On the ribosomal subunit interface protein, this 75-residue minibinder covers a patch where two helices meet neighbouring loops and strands. Aliphatic side chains and tyrosines share the surface with charged residues.

Target: MKVTIKATNLDLTPEVKGAIEEKIATLDKFVSHINAPVEAFVEVAVETRHRKKGKIYYAEANIKVPGEIIRSEAREENIYKAINTVKDELQALLKKYKENQRA

Starting binder: SNLSIEELKAIVRGLLAMLKNGGEEYEKEYEKYKKEFEKAKTKEELREIARKIIPIVEGMDDSHKKVVERVRRMI

Predicted complex (target, then binder):
């Protein structure tokens, strides 16, 4: 699927962008049956609530599929844990979306 | 490789960003290599910093493996 990434208070270098894209790409197999363009809009951010020990990392993804937008968000102690949580939740939601299309 | 000093600096900044995004667990490594980067003056110094960071960021998350492989070939 096509992936668009927005970053807030976080440096979106080619390396960081590539790592996020690889994570989202693991979901491709759950949308491979769709005969339309599937797009993922990803936001990643650092939320500074305390000094460095109190930093919160935010991730959100919205996947546009026929008939709906499948969304997940998470806040974790680093960006990779946040993206992993979002990815795992989206996988479950995409499986449910696919099952409902078959009914 | 034929990377310019500015291209090597960009690569090291990217690797440092990957460390920074690992949060508190990687804070000491981030601060250590940020200081080395700030002092680096030559291409070989920048390559050595990158070589030290690469195994750390490779171990942070499976999604880093392809990015790290590409970076290894570039430097």
């Amino acid at each position: 699927m096509k992936v668009t990434i927005k970053a807030t208070n976080l440096d979106l270098t080619p390396e960081v962008k590539g790592a996020i894209e690889e994570k989202i790409a693991t979901l491709d197999k759950f949308v491979s049956h769709i005969n339309a363009p599937v797009e993922a809009f990803v936001e990643v951010a650092v939320e500074t609530r305390h000094r460095k020990k109190g930093k919160i990392y935010y991730a959100e993804a919205n996947i546009k599929v026929p008939g709906e937008i499948i969304r997940s968000e998470a806040r974790e102690e680093n960006i990779y844990k946040a993206i992993n949580t979002v990815k795992d939740e989206l996988q479950a939601l995409l499986k449910k979306y696919k099952e409902n299309q078959r009914a | 490789s034929n990377l310019s000093i500015e291209e090597l600096k960009a690569i090291v900044r990217g690797l440092l960003a990957m460390l920074k995004n690992g949060g508190e667990e990687y804070e000491k490594e981030y601060e250590k290599y940020k200081k080395e980067f700030e002092k680096a003056k030559t291409k070989e110094e920048l390559r050595e910093i990158a070589r030290k960071i690469i195994p750390i960021v490779e171990g942070m998350d499976d999604s880093h493996k392809k990015v790290v492989e590409r970076v290894r070939r570039m430097i």

Every structure and every effect on binding here comes from computation rather than experiment. Each mutant is built on the best design so far, the current lead, and compared with it.

## Mutant 1: K20I+N21T

Problem: Does K20I+N21T improve complementarity with the target?

Solution: No, predicted binding worsens sharply. In binder helix 1, K20 makes a backbone hydrogen bond to target Y57, while N21 nestles against target L10, I79 and Y80. The mutant cannot be placed reliably, and neither edit can be blamed alone.

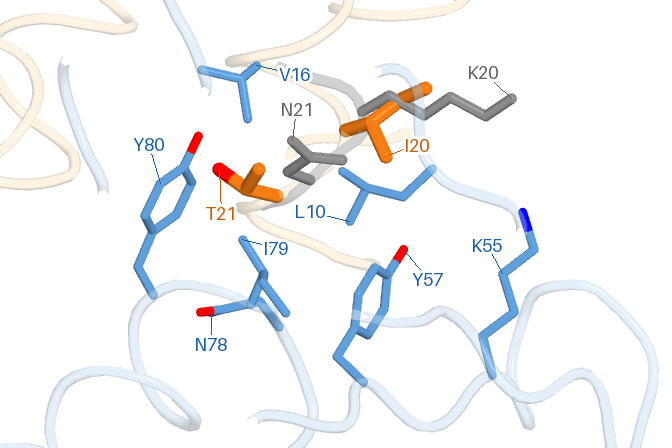
K20I+N21T overlaid on the lead's pose near target Y57, I79 and Y80, with old side chains gray, new ones orange and target residues blue. Dashes in these pictures mark polar contacts in a single prediction; the description keeps to bonds found in a majority of the models.

## Mutant 2: K66L

Problem: Is K66L a stronger binder than the current lead, or a weaker one?

Solution: Neither; it is predicted to bind comparably and is not kept. In binder helix 4, leucine loses lysine's salt bridge to target E22 but still rests against that residue, suggesting the charge pair is dispensable.

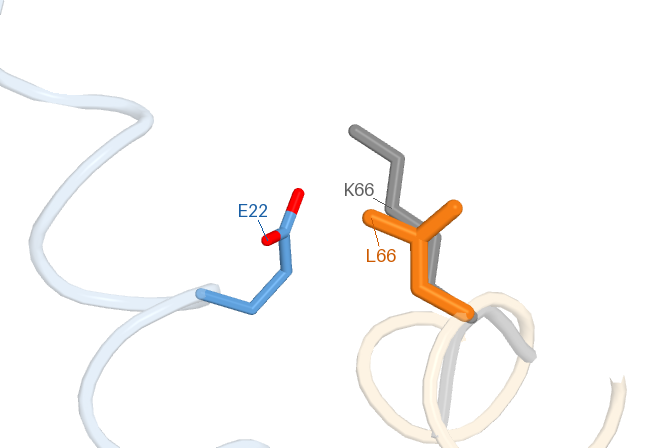
K66L beside target E22.

## Mutant 3: E24Q

Problem: In which direction does E24Q push binding?

Solution: Steeply downward, in the prediction. Binder loop residue E24 only grazes target E77, yet its neutral counterpart leaves no dependable pose. That slight contact does not explain the loss.

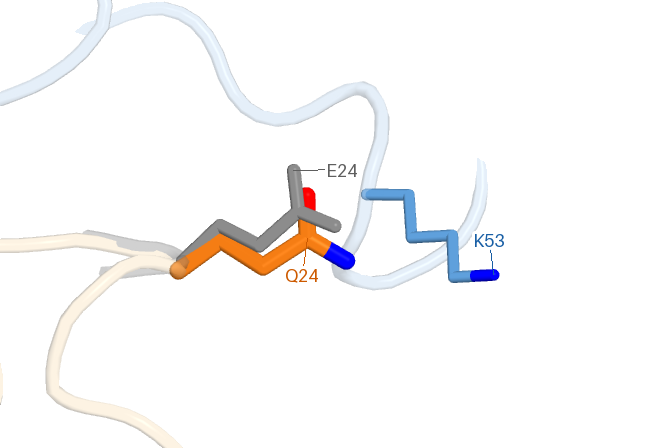
E24Q overlaid on the lead's pose, with target K53.

## Mutant 4: K66R

Problem: Does K66R make this a better or a worse binder?

Solution: A much worse one, as modelled. Arginine keeps the charge that paired lysine with target E22, but the binder's placement becomes uncertain. Since leucine is tolerated, the bulky guanidinium group may be the difficulty.

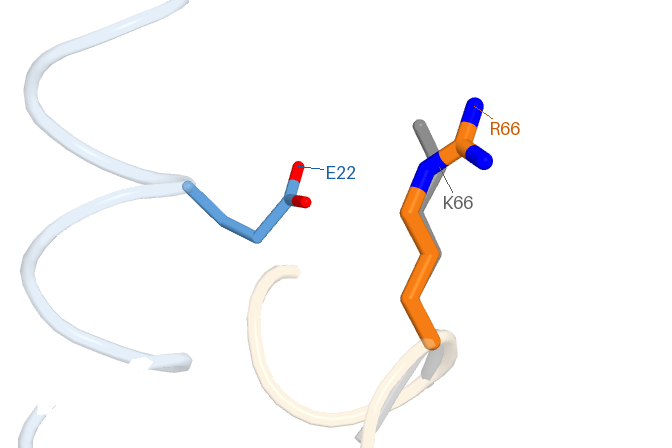
K66R overlaid on the lead's pose beside target E22.

## Mutant 5: D61G

Problem: With D61G, would the complex be more or less stable?

Solution: Far less stable, by prediction. Binder loop residue D61 forms a salt bridge with target K23 and leans on target Y80. Glycine removes that side chain and may loosen the loop, which could explain why no convincing pose emerges.

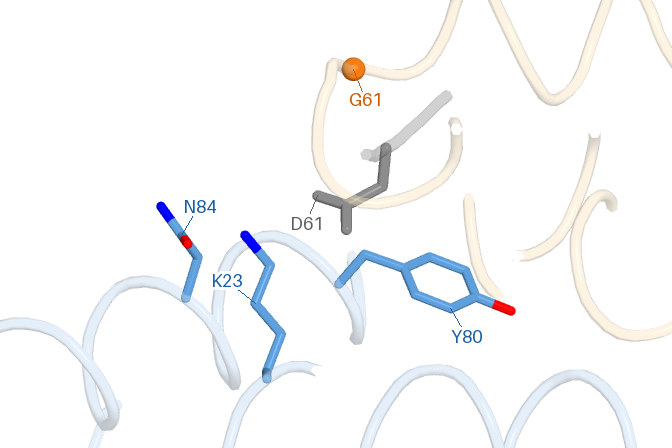
D61G with target K23, Y80 and N84.

## Mutant 6: E31K+E38K

Problem: Does E31K+E38K improve the fit to the target?

Solution: No, computed binding is much worse. Neither position in binder helix 2 touches the target consistently, before or after, but binder M18 loses its backbone hydrogen bond to target Y80. The charge reversals presumably act indirectly.

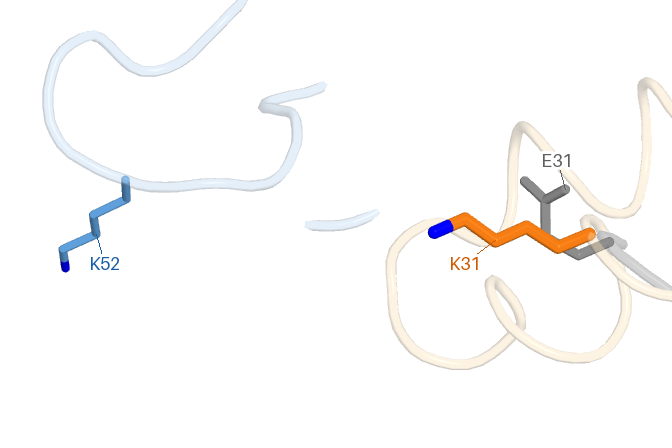
E31K with target K52.

## Mutant 7: G22Y+S63K

Problem: Which describes G22Y+S63K, stronger or weaker?

Solution: Much weaker in the model, with no reliable pose. Binder G22 skims target N78 and Y80, while binder S63 hydrogen-bonds to the backbone of target A19 and touches target K23. Either larger side chain could crowd the interface, and lysine might also repel K23.

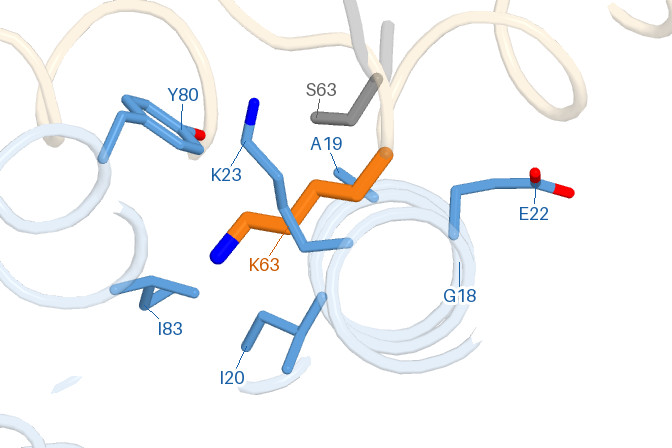
S63K overlaid on the lead's pose near target A19, E22 and K23.

## Mutant 8: V71L

Problem: Is the binder better or worse with V71L?

Solution: Neither; predicted binding stays comparable, and the current lead stands. At this position in binder helix 4, both valine and leucine merely brush target E15.

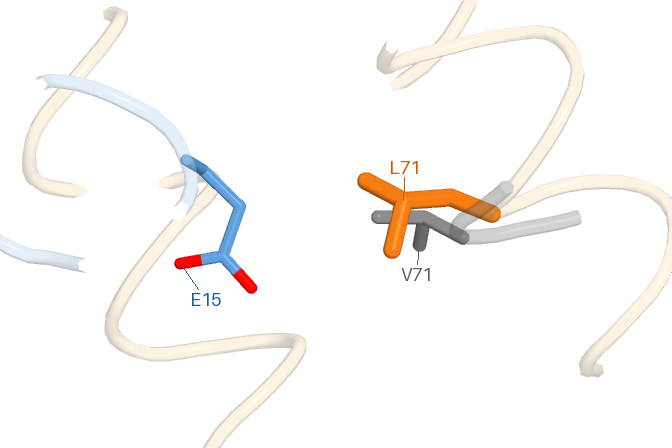
V71L beside target E15.

## Mutant 9: K20E

Problem: Which way does K20E move binding?

Solution: Far downward, as computed. Binder K20 sits near the like-charged target K55, so reversing its charge looks attractive, yet the mutant finds no trustworthy pose. Simple charge pairing does not account for this.

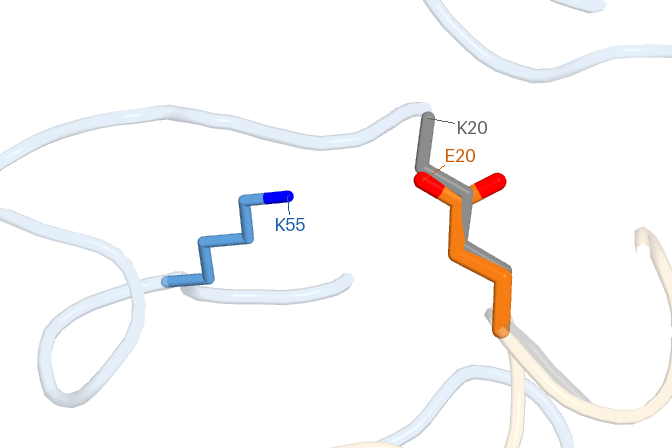
K20E overlaid on the lead's pose beside target K55.

## Mutant 10: N21F

Problem: Would N21F make the complex more or less stable?

Solution: Much less stable, in the prediction. Asparagine sits against target L10, I79 and Y80, whereas phenylalanine meets target K6, F41, V42 and E43 in a different pose. The ring is probably too large for the original site.

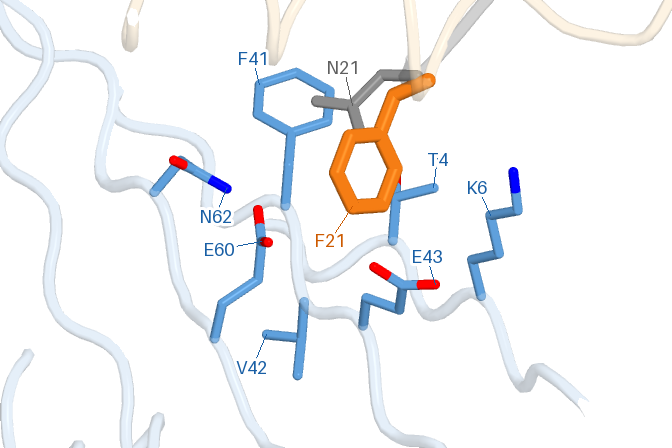
N21F near target K6, F41, V42 and E43, with the old binder overlaid on the mutant's pose.

## Mutant 11: N21I

Problem: Does N21I improve complementarity at the interface?

Solution: Yes, predicted binding improves, and this becomes the current lead. Isoleucine keeps asparagine's contacts with target L10, I79 and Y80, including the backbone-to-backbone hydrogen bond with I79, and also reaches target V16. A nonpolar side chain seems to suit this greasy pocket, even though binder K20 loses its hydrogen bond to target Y57. K20 also moves clear of target K55.

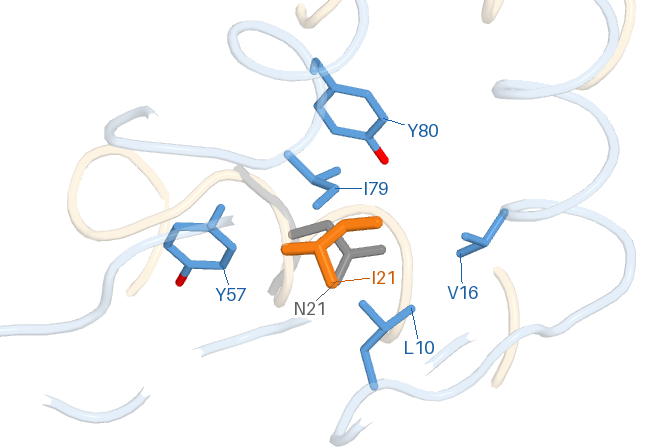
N21I among target L10, V16, Y57, I79 and Y80.

## Mutant 12: I21L

Problem: Is I21L stronger or weaker than the current lead?

Solution: Stronger, as modelled, so leucine is carried forward. It retains isoleucine's contacts and adds target Y57, although binder K20 is again near target K55. Branching farther from the backbone may let leucine fill the pocket better.

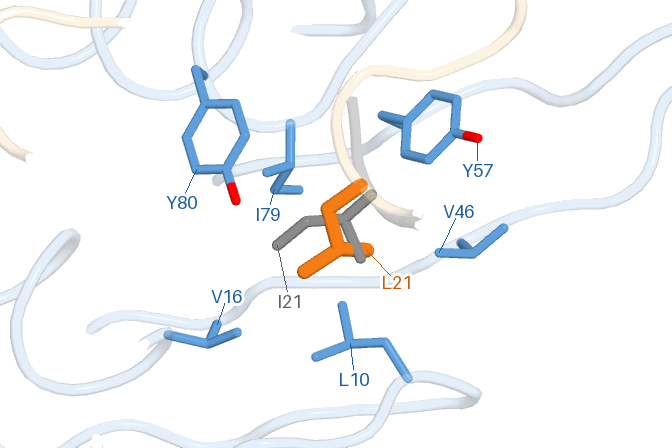
I21L among target L10, V16, V46, Y57, I79 and Y80.

## Mutant 13: H64P+V71L

Problem: In which direction does H64P+V71L push binding?

Solution: Upward, by prediction, and both edits join the current lead. Proline keeps histidine's packing against target A19 and Y80, and binder L71 now settles against target E15. In the binder loop, D61 gives up its contacts with target K23, Y80 and N84, while D62 engages Y80 and hydrogen-bonds to N84.

Proline may hold the loop in a favorable shape. V71L alone made little difference earlier, which points toward H64P, but that was on a different lead and the edits may cooperate.

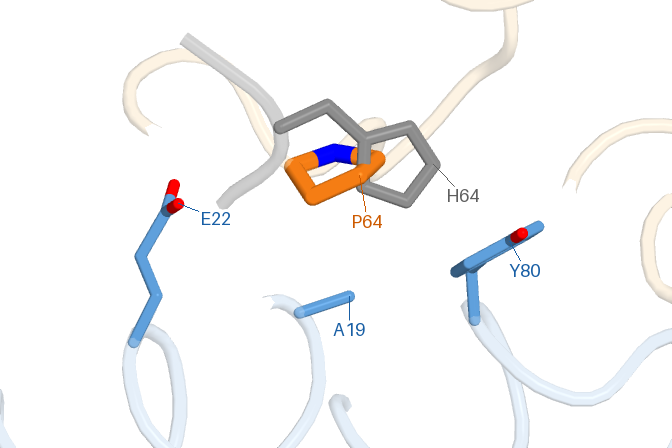
H64P with target A19, E22 and Y80.

## Mutant 14: L21A+K65E

Problem: Does L21A+K65E give a better or a worse binder?

Solution: Neither; computed binding is similar, and the edits are not kept. Alanine holds on to target I79 and Y80 but loses L10, V16 and Y57. Binder position 65 keeps its backbone hydrogen bond to target E22.

Elsewhere, binder D62 loses its hydrogen bond to target N84, while binder A17 gains target T13 and binder E24 gains target G54 and K55. These new contacts may offset the emptier pocket.

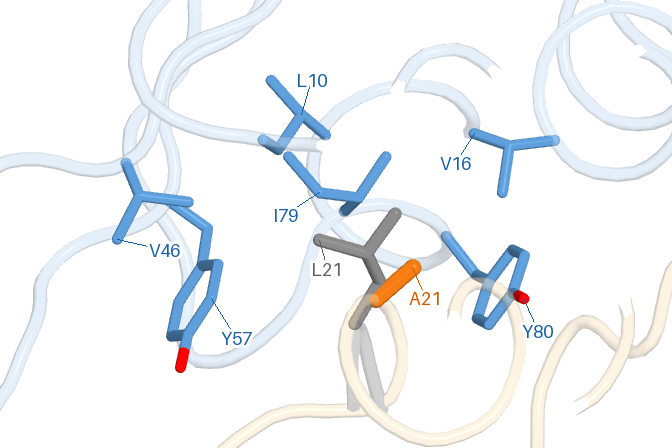
L21A among target L10, V16, Y57, I79 and Y80.

## Mutant 15: G14Y+K66A

Problem: With G14Y+K66A, would the complex be more or less stable?

Solution: Far less stable in the model, with no clear placement. G14, in binder helix 1, lies lightly against target T13 and E15, where tyrosine may not fit. Alanine also trims the side chain that rested on target E22, so either edit could be responsible.

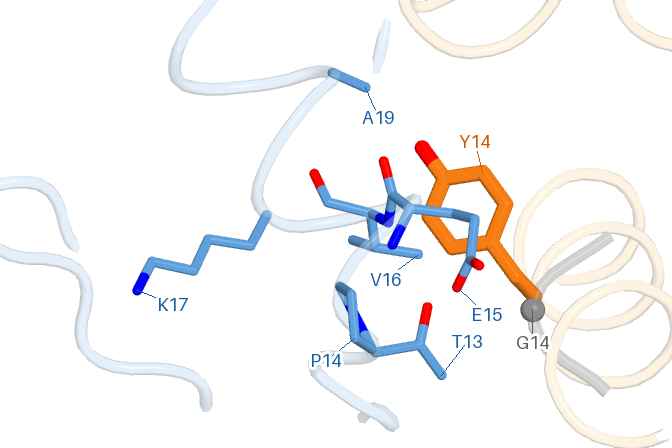
G14Y overlaid on the lead's pose near target T13 and E15.

## Mutant 16: D62Y+P64Y

Problem: Does D62Y+P64Y improve the match to the target?

Solution: No, predicted binding falls a long way. The tyrosines preserve the loop's packing against target A19, Y80 and N84 and add target K81, but the hydrogen bond to N84 disappears. Losing that bond or proline's rigidity may outweigh the added contact.

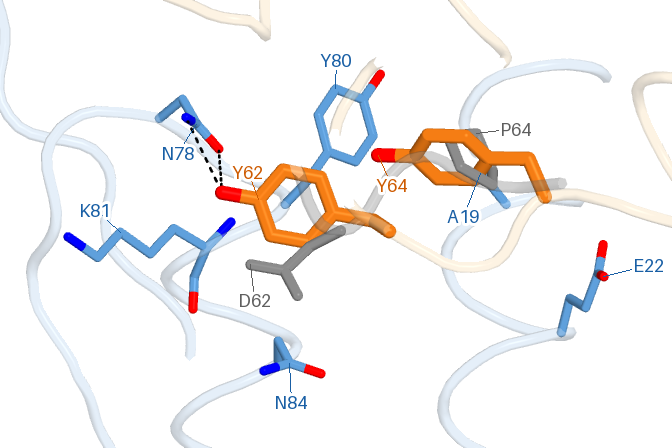
D62Y+P64Y with target A19, Y80, K81 and N84.

## Mutant 17: G14S+K65S

Problem: Is G14S+K65S a stronger binder or a weaker one?

Solution: A much weaker one, as computed. Binder S14 gains hydrogen bonds to target T13 and E15, but binder positions 65 and 67 lose their backbone bonds to target E22. Binder M18 also slips off target E15, and L21 off target Y57. The new bonds may come at the price of shifting the whole binder.

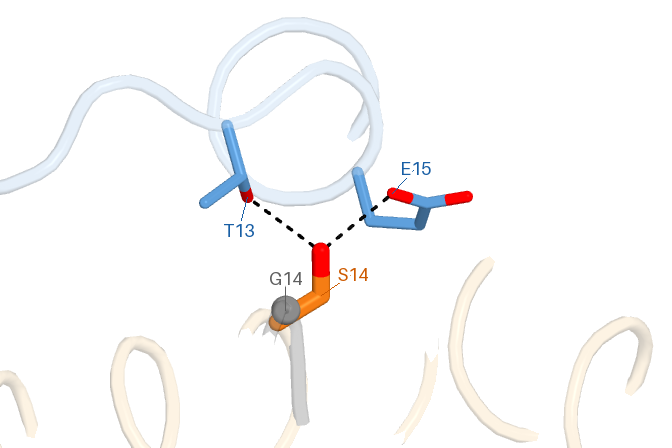
G14S beside target T13 and E15.

## Mutant 18: D62A+V67L

Problem: Which way does D62A+V67L push binding?

Solution: Sharply downward, in the prediction. Alanine still touches target Y80 and N84 but loses aspartate's hydrogen bond to N84. In binder helix 4, leucine keeps valine's contacts with target E15 and E22 while trading target G18 for A19. The missing bond, the extra bulk or both may be the cause.

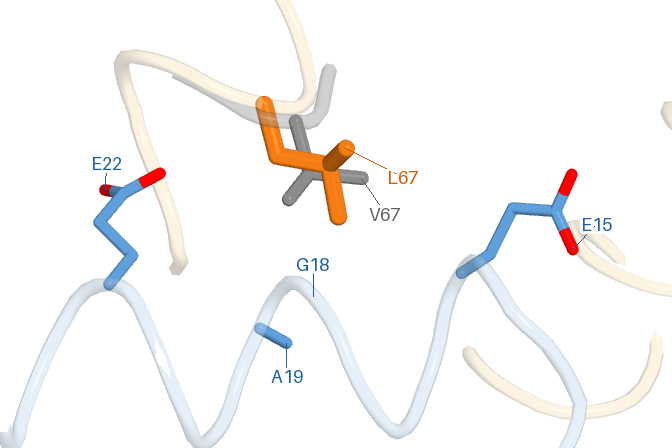
V67L with target E15, G18, A19 and E22.

## What this target wants

The best design is mutant 13, which carries N21L+H64P+V71L and is predicted to bind far better than the start.

Final binder: SNLSIEELKAIVRGLLAMLKLGGEEYEKEYEKYKKEFEKAKTKEELREIARKIIPIVEGMDDSPKKVVERLRRMI

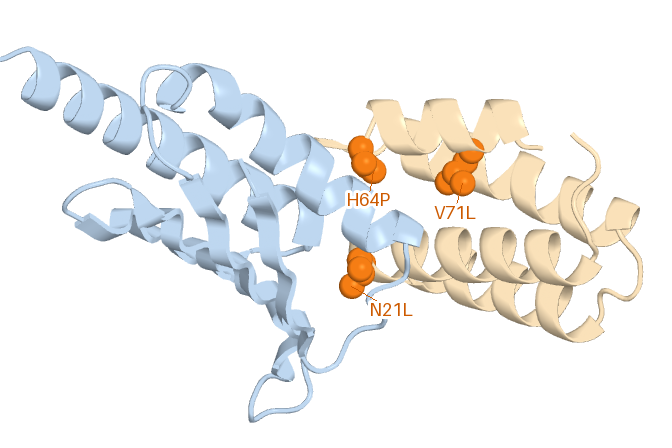
The final complex, with the target pale blue, the binder pale orange and the side chains changed by N21L+H64P+V71L as orange spheres.

The predictions favor a medium-sized aliphatic side chain at binder position 21, ideally leucine, in the pocket formed by target L10, V16, Y57, I79 and Y80. Alanine is tolerated alongside K65E, perhaps because other contacts compensate. Target Y80 is a hub, also met by binder M18, M60, D62 and P64. In the binder loop, the favored pairing is an aspartate at 62 that hydrogen-bonds to target N84 and a compact proline at 64.

In helix 4, the preferred design holds target E22 through backbone hydrogen bonds from positions 65 to 67, with nonpolar V67 and L71 against target E15.

The predictions argue against phenylalanine at binder position 21, arginine at 66, glycine at 61 and the charge changes K20E, E24Q and E31K+E38K. They also favor keeping binder positions 14, 22 and 63 small, though that evidence comes only from paired edits.